# Designing a minibinder against a Clostridium immunity protein 30 domain

The target is an immunity protein 30 domain-containing protein from Clostridium.

Target sequence: MQNNVDKLFIRLAKLFRTIEESGLTNVKLIEEKDIIDEFYNKSVSMVLRGKIPEHIDLILSFELTRAIRDNFDDEVIQCLILVKKLIEPIRNLKYDNIIEFAKVWASTEVYHEINDEILQKYVQRDFERGD

Starting minibinder, 82 residues: LREQIQKLIERIKAMEGLPDDELRQAMIPVLKEAAEILPEGSEARKLVKIALDIVENDEELMGMISVDFLVYMFRYIKQAVN

The predicted pose of the binder on its target:
Amino acid sequence: MQNNVDKLFIRLAKLFRTIEESGLTNVKLIEEKDIIDEFYNKSVSMVLRGKIPEHIDLILSFELTRAIRDNFDDEVIQCLILVKKLIEPIRNLKYDNIIEFAKVWASTEVYHEINDEILQKYVQRDFERGD
Amino acid sequence: LREQIQKLIERIKAMEGLPDDELRQAMIPVLKEAAEILPEGSEARKLVKIALDIVENDEELMGMISVDFLVYMFRYIKQAVN
Repeated sequence: MQNNVDKLFIRLAKLFRTIEESGLTNVKLIEEKDIIDEFYNKSVSMVLRGKIPEHIDLILSFELTRAIRDNFDDEVIQCLILVKKLIEPIRNLKYDNIIEFAKVWASTEVYHEINDEILQKYVQRDFERGD
Repeated sequence: LREQIQKLIERIKAMEGLPDDELRQAMIPVLKEAAEILPEGSEARKLVKIALDIVENDEELMGMISVDFLVYMFRYIKQAVN
């Protein structure tokens, strides 16, 4: 059974791949079906538009606080936290966190899909680069 | 101080339905008043000043500073001042 955390990591990996292969102009916002999608689109839009980090942090922090006060379940809250944590580094073209966080937080199946298929070209492994 | 913050919340709620330009102009004096009454150096005053900076200077992000957003922010501040 695929949960919201797994779906989010697949989406983040595909976002990274889109940026690397096709550039920022090909990034598209998703159809919003729930609060996770809405939070994702808001975060991506602000980062891609180059908004000031403290402005982004204020907006996302209070949206997250509201979700906690509105008693959304723990999995949803965890997804909002992950969106906030993982999308911001994209402005600095630092995507390695997606794989590292997926290793800990996603299912083993999704981690391998990300590492072996979606982001395969961008995985850097010093031991695999022999002389 | 809680009572003063509650009055600001009521003023913010009264802004519901204003067009964006009028909403922005109505929010500015409320945010400025909040910054003046909150303790100097407090986290609450810092948050209000960041929100004020957005409303004054970023029309695109201003759309994300809704009446609902500010009501939640001021309720958070009200709870935190004691």

The site is mostly helical. Its nonpolar residues include Met46, Leu58, Ile59 and Phe62, with Arg49, the loop residue Lys51, Glu54 and His55 toward one end, and Glu63, Arg66 and Arg69 toward the other. The binder meets it with helices 3, 4 and 5 and their connecting loops.

All structures and effects here come from computer prediction, not from measurement. Each variant is made from, and compared with, the best design so far.

## 1. Ala51 to leucine

Leucine in place of Ala51, in binder helix 3, is predicted to be neutral. Alanine only grazes the target's Leu58, while leucine rests against it. The added contact brings no clear gain, and the mutation is not kept.

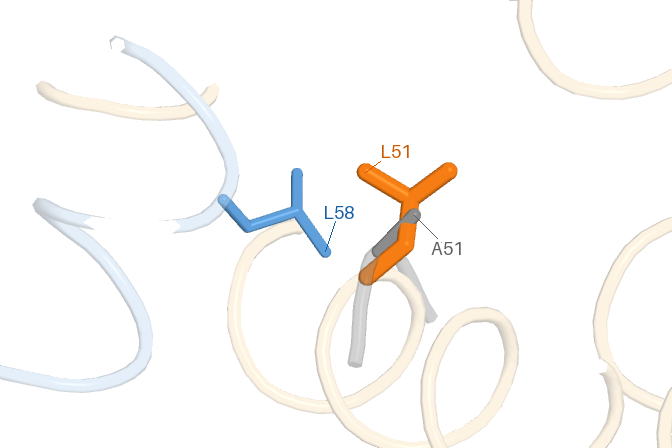
Leucine replacing binder Ala51 beside target Leu58, with the old side chain gray, the new one orange and the target's residues blue. Only one of the repeated predictions is pictured each time, with dashes for its possible hydrogen bonds; the text goes by what most predictions agree on, which may be fewer bonds.

## 2. Ile54 to asparagine

With asparagine in place of Ile54 in binder helix 3, predicted affinity is much lower, and the model cannot place the binder reliably. Isoleucine lies against the target's His55 and Ile59. A polar amide is probably a poor fit for this partly greasy surface.

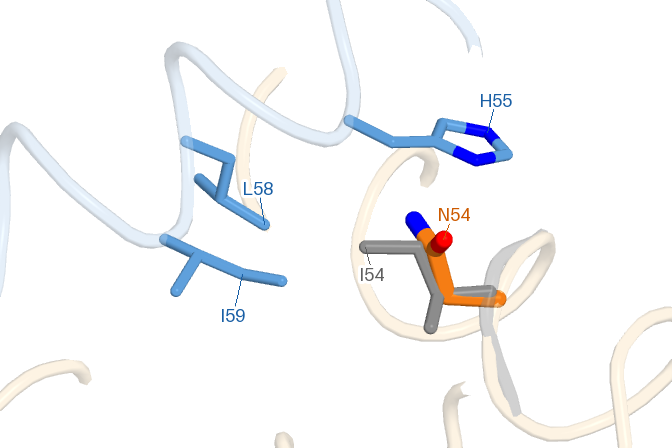
Asparagine replacing binder Ile54, overlaid on the earlier pose, with target His55, Leu58 and Ile59.

## 3. Asp58 to arginine

Arginine in place of the binder's loop residue Asp58 is expected to hurt badly, leaving the binding mode uncertain. Aspartate forms a salt bridge with the target's Lys51. Reversing the charge removes that pairing and likely adds repulsion.

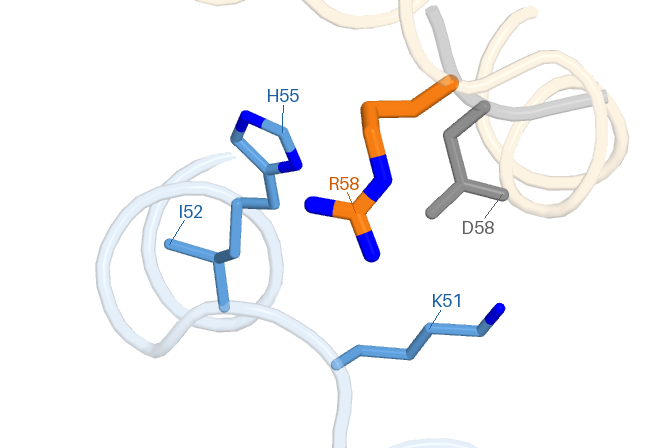
Arginine replacing binder Asp58, overlaid on the earlier pose, with target Lys51, Ile52 and His55.

## 4. Positions 50, 60, 75 and 76

The binder takes histidine in place of Ile50, threonine in place of Glu60, phenylalanine in place of Arg75 and isoleucine in place of Tyr76. The modelled interaction gets much weaker, with no dependable pose. Beforehand, Ile50 touches the target's His55 and Leu58, Glu60 pairs with its Arg49 and Lys51, and Tyr76 meets its Phe62, while Arg75 has no stable contact. No single mutation can be blamed.

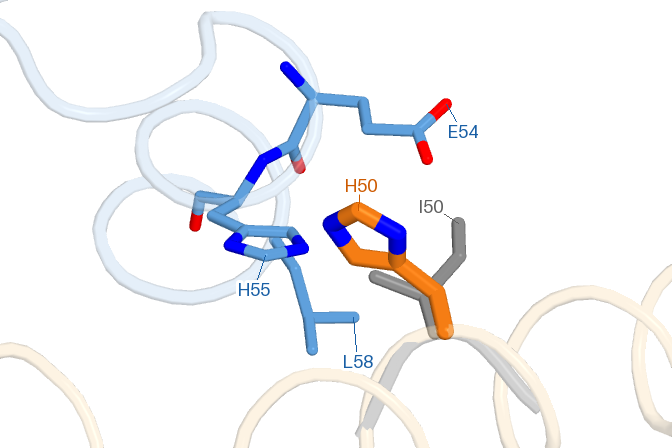
Histidine replacing binder Ile50, overlaid on the earlier pose, with target Glu54, His55 and Leu58.

## 5. Asp53 to asparagine

Asparagine in place of Asp53, in binder helix 3, leaves predicted affinity about the same. Both residues hydrogen-bond to the target's His55, and the amide removes a negative charge near the target's Glu54. That repulsion apparently costs little, and aspartate stays.

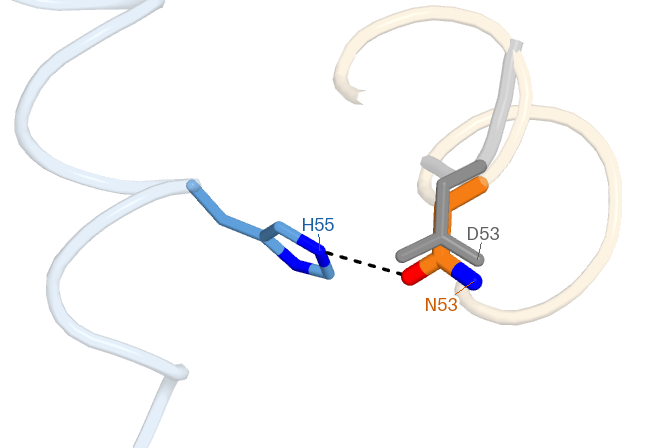
Asparagine replacing binder Asp53 next to target His55.

## 6. Leu61 to phenylalanine

Phenylalanine in place of Leu61, in binder helix 4, is predicted to be deleterious, and the resulting pose is uncertain. Leucine nestles among the target's Met46, Lys51, His55 and Ile59. A rigid aromatic ring may be too bulky for that space.

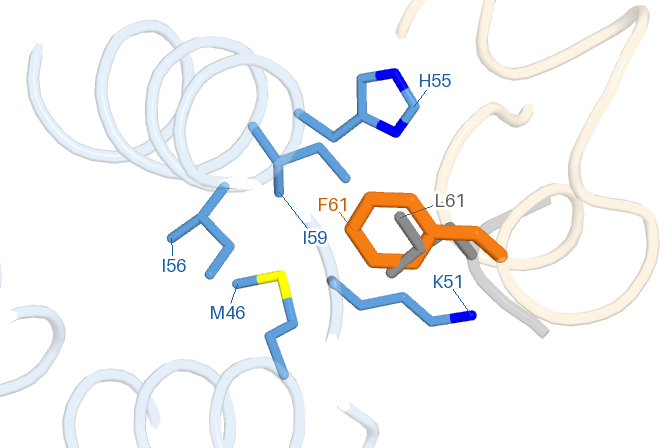
Phenylalanine replacing binder Leu61 among target Met46, Lys51, His55, Ile56 and Ile59.

## 7. Tyr72 to glutamate

With glutamate in place of Tyr72 in binder helix 5, the modelled interaction gets much stronger. Tyrosine lies against the target's Arg66. Glutamate keeps that contact and adds a salt bridge to the target's Arg69, and binder Asp68 now also packs against Arg66. An acid plausibly suits this positive patch, even though binder Arg75 ends up near Arg69. This becomes the best design so far.

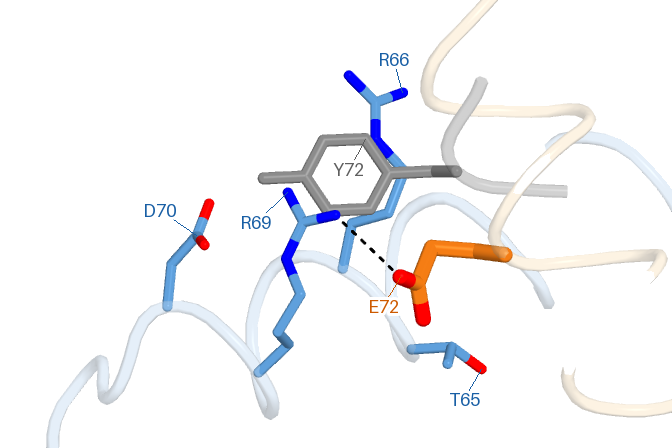
Glutamate replacing binder Tyr72, with target Thr65, Arg66, Arg69 and Asp70.

## 8. Positions 54, 58, 64 and 66

This variant has valine in place of the binder's Ile54, glutamine in place of both Asp58 and Met64, and isoleucine in place of Ser66. Predicted affinity is far lower, and no trustworthy pose emerges. Ile54 and Met64 both touch the target's Ile59 beforehand, Asp58 pairs with its Lys51, and Ser66 brushes its Arg66. Lost charge and altered packing could both contribute.

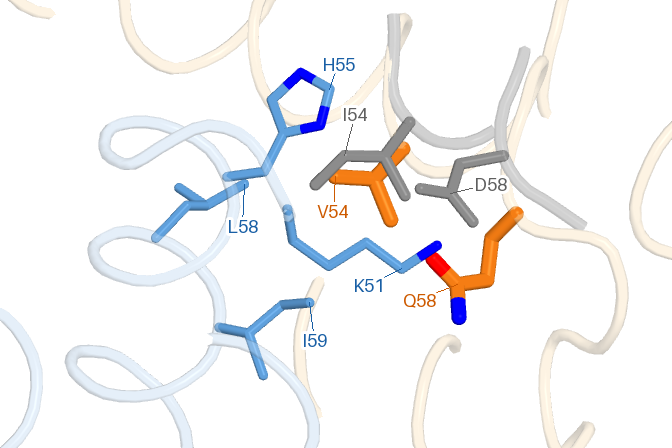
Valine and glutamine replacing binder Ile54 and Asp58, overlaid on the earlier pose, with target Lys51, His55, Leu58 and Ile59.

## 9. Positions 50, 58, 68 and 73

Here the binder carries arginine in place of Ile50, glutamate in place of Asp58, histidine in place of Asp68 and aspartate in place of Met73. The set is expected to hurt greatly, and its placement is unreliable. Charges replace the nonpolar residues facing the target's Leu58 and Phe62, the acid at its Lys51 lengthens, and an acid paired with its Arg66 and Arg69 disappears. These effects cannot be separated.

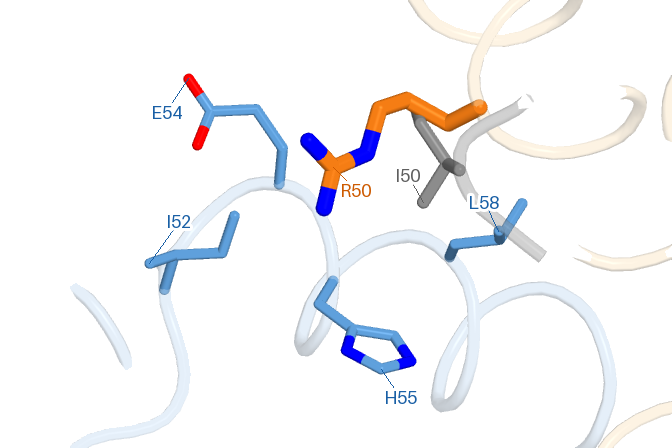
Arginine replacing binder Ile50, with target Ile52, Glu54, His55 and Leu58.

## 10. Asp58 to glutamine

On its own, glutamine in place of the binder's Asp58 is predicted to be strongly deleterious. It hydrogen-bonds to the target's Lys51 and touches its His55, but the salt bridge is gone. Together with the arginine result, this suggests that the negative charge matters. This mutation could be enough to explain variant 8.

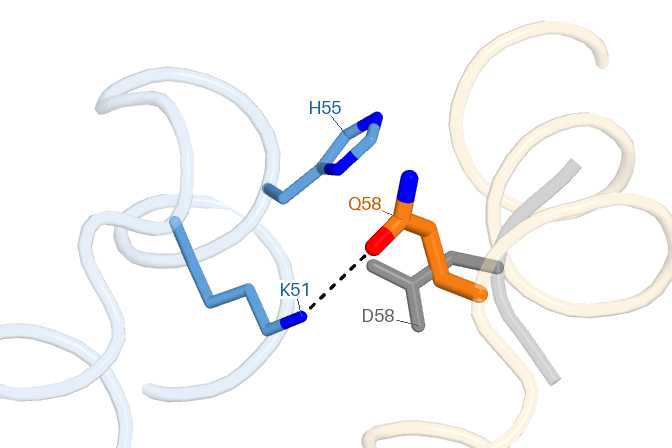
Glutamine replacing binder Asp58 near target Lys51 and His55.

## 11. Ile50 to threonine

Threonine in place of Ile50, in binder helix 3, makes little difference to the modelled interaction. Isoleucine touches the target's Glu54, His55 and Leu58, and threonine retains the last two. Its similar branching near the backbone may be sufficient. The mutation is not carried forward.

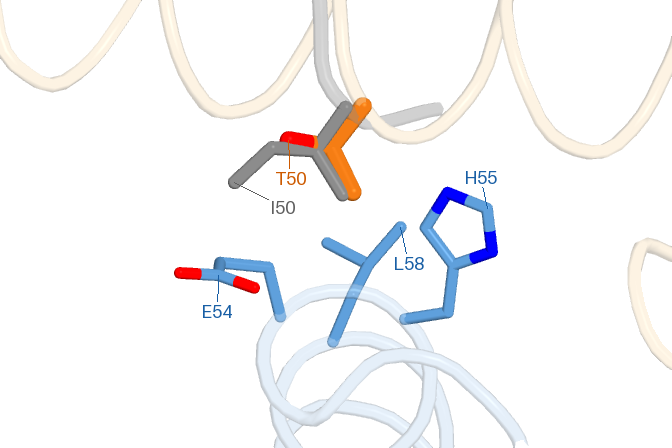
Threonine replacing binder Ile50, with target Glu54, His55 and Leu58.

## 12. Phe69 to valine

Predicted affinity is lower with valine in place of Phe69 in binder helix 5. The ring spans the target's Leu58, Ile59, Phe62 and Glu63, whereas valine reaches only Glu63. Binder Ile65 and Glu72 pick up contacts, but Leu47 and Met64 each lose one, and Asp68 loses its salt bridge to the target's Arg66. With these neighbours, the lost packing seems not to be made up.

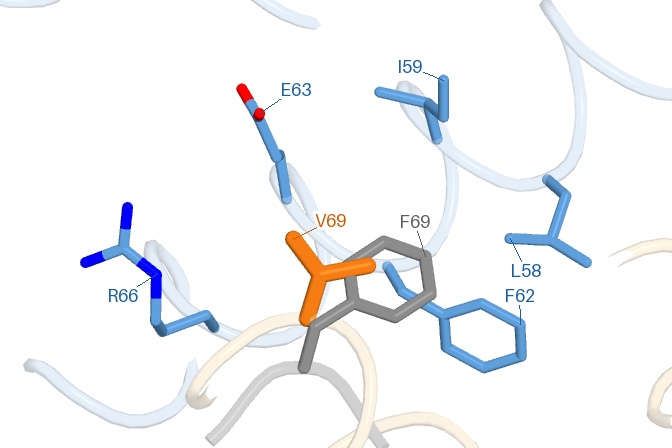
Valine replacing binder Phe69, with target Leu58, Ile59, Phe62, Glu63 and Arg66.

## 13. Ile54 to valine

Valine in place of the binder's Ile54 is predicted to be neutral. It still touches the target's His55 but no longer its Ile59, which also loses binder Leu61 and gains binder Ile65. Given the asparagine result, nonpolar character seems more important here than exact size. Isoleucine remains.

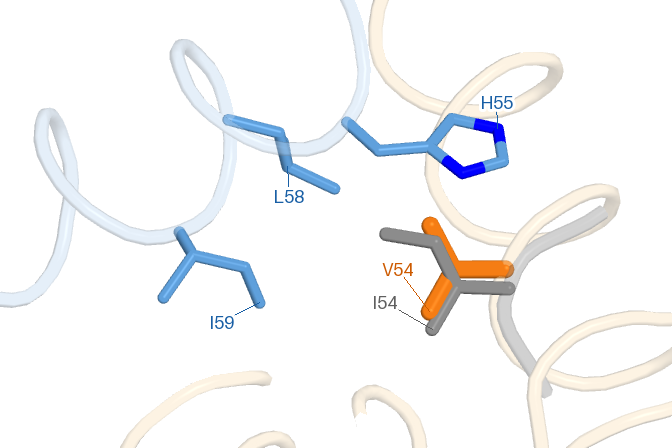
Valine replacing binder Ile54, with target His55, Leu58 and Ile59.

## 14. Ile50 to methionine

The modelled interaction gets much weaker with methionine in place of the binder's Ile50. Methionine keeps the target's Glu54 and Leu58 but loses its His55, and binder Asp68 loses its salt bridge to the target's Arg69. Since threonine is tolerated, a compact, branched shape that reaches His55 may count for more than greasiness.

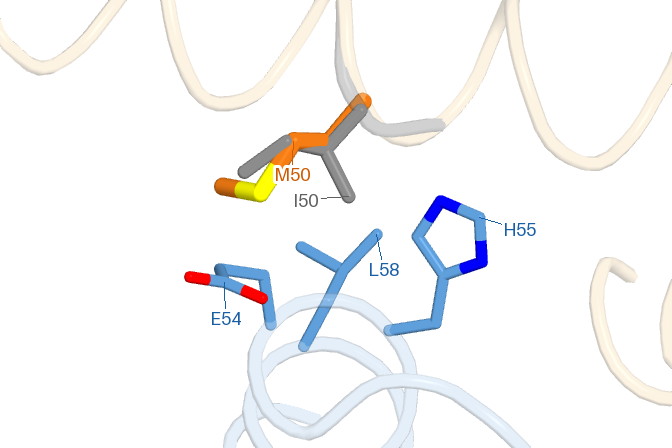
Methionine replacing binder Ile50, with target Glu54, His55 and Leu58.

## 15. Ile65 to phenylalanine

Phenylalanine in place of the binder's loop residue Ile65 is expected neither to help nor to hurt. Isoleucine has no consistent target contact. The new ring reaches the target's Leu58, but binder Leu47 and Phe69 lose their hold on it. This looks like an even trade, and it is not kept.

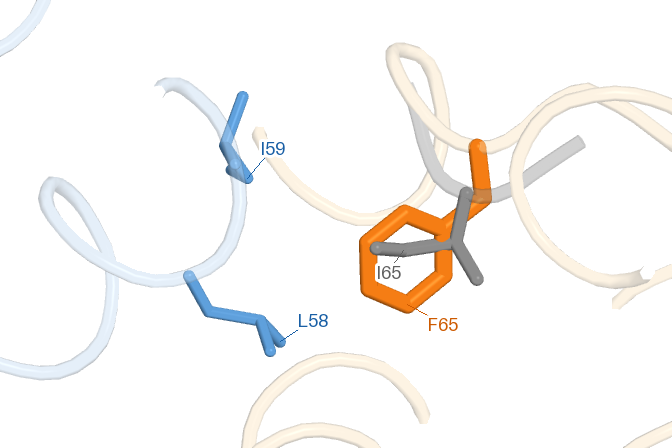
Phenylalanine replacing binder Ile65 near target Leu58 and Ile59.

## 16. Positions 47, 58, 60 and 72

The binder receives lysine in place of Leu47, valine in place of Asp58, isoleucine in place of Glu60 and glutamine in place of Glu72. Predicted affinity is much lower, with the pose left in doubt. Leu47 touches the target's Leu58 and Phe62 beforehand, and the three acids pair with its Arg49, Lys51 and Arg69. Losing those salt bridges is a plausible cause, though no mutation is isolated.

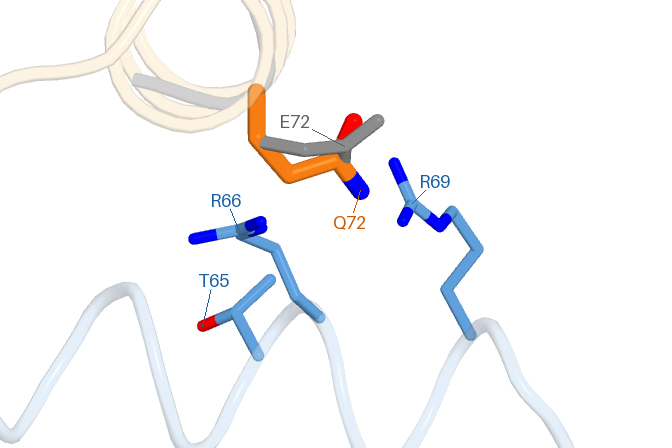
Glutamine replacing binder Glu72, overlaid on the earlier pose, with target Thr65, Arg66 and Arg69.

## 17. Ser66 to leucine

Leucine in place of the binder's loop residue Ser66 is predicted to be highly deleterious. Serine only skims the target's Arg66, and leucine makes no lasting contact. Elsewhere, binder Leu47, Asp68 and Glu72 lose contacts with the target's Leu58, Arg69 and Arg66, respectively. A bulky side chain may disturb the loop and the seating of helix 5.

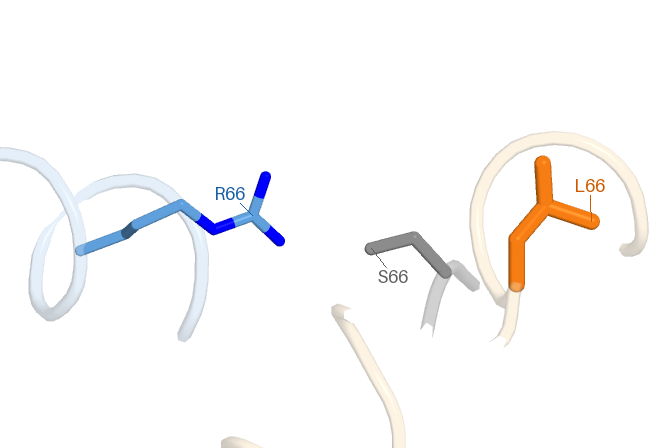
Leucine replacing binder Ser66 near target Arg66.

## 18. Positions 47, 51, 67 and 69

This variant puts lysine in place of the binder's Leu47, leucine in place of Ala51, lysine in place of Val67 and alanine in place of Phe69. The combination is predicted to be beneficial, and all four mutations are kept.

Binder Lys47 preserves packing against the target's Leu58 and Phe62, presumably through its hydrocarbon stem, and Leu51 adds contact with Leu58. Position 67 has no regular target contact before or after. Binder Ala69 touches the target's Phe62 and Glu63, giving up Leu58 and Ile59.

Nearby, binder Ile65 gains the target's Ile59, and the backbones of binder Met64 and Ser66 hydrogen-bond to its Lys42 and Glu63. Met64 loses some packing, and Asp68 loses its salt bridge to the target's Arg66. The binder may be settling differently around the smaller residue 69. However, valine alone there is predicted to hurt, and Leu51 alone is neutral in the starting design, so the credit belongs to the set.

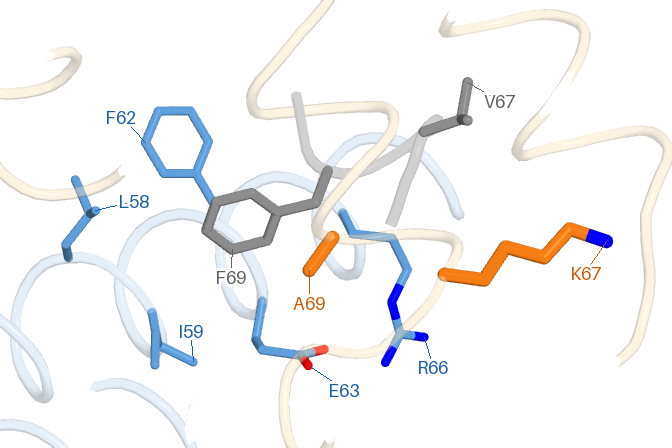
Alanine and lysine replacing binder Phe69 and Val67, with target Leu58, Ile59, Phe62, Glu63 and Arg66.

## The best design overall

Variant 18 is the best design, combining Lys47, Leu51, Lys67 and Ala69 with Glu72 from variant 7. Its interface is modelled with confidence, and its predicted affinity is much higher than the starting design's.

Final sequence: LREQIQKLIERIKAMEGLPDDELRQAMIPVLKEAAEILPEGSEARKKVKILLDIVENDEELMGMISKDALVEMFRYIKQAVN

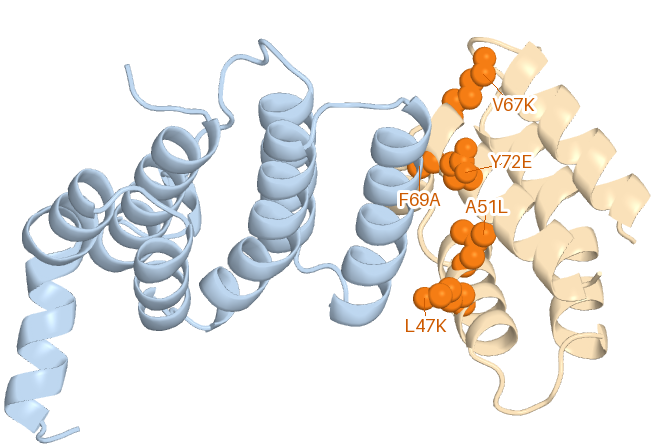
The final complex, with the target pale blue, the binder pale orange and side chains that differ from the start as orange spheres.

## What the target wants from a binder

The predictions favor acids at both ends of the site. Binder Asp58 and Glu60 pair with the target's Lys51, and Glu60 also with its Arg49. Binder Glu72, paired with the target's Arg69, gives the only predicted gain traceable to one mutation.

In between, they favor well-fitted packing against the target's His55, Leu58, Ile59 and Phe62: isoleucine or threonine at binder position 50, isoleucine or valine at 54, and leucine at 61. Binder Met73 and Tyr76 cover the target's Phe62, though neither is tested alone. A small residue at binder position 69 is favored only as alanine with its accompanying mutations. Binder Ser66 is worth keeping, and hydrogen-bonds to the target's Glu63 in the final model.

The predictions argue against neutralizing or reversing the binder's charge at 58, and against methionine at 50, asparagine at 54, phenylalanine at 61 or leucine at 66. Simply adding bulk against the target's Leu58, from binder position 51 or 65, brings no predicted gain by itself.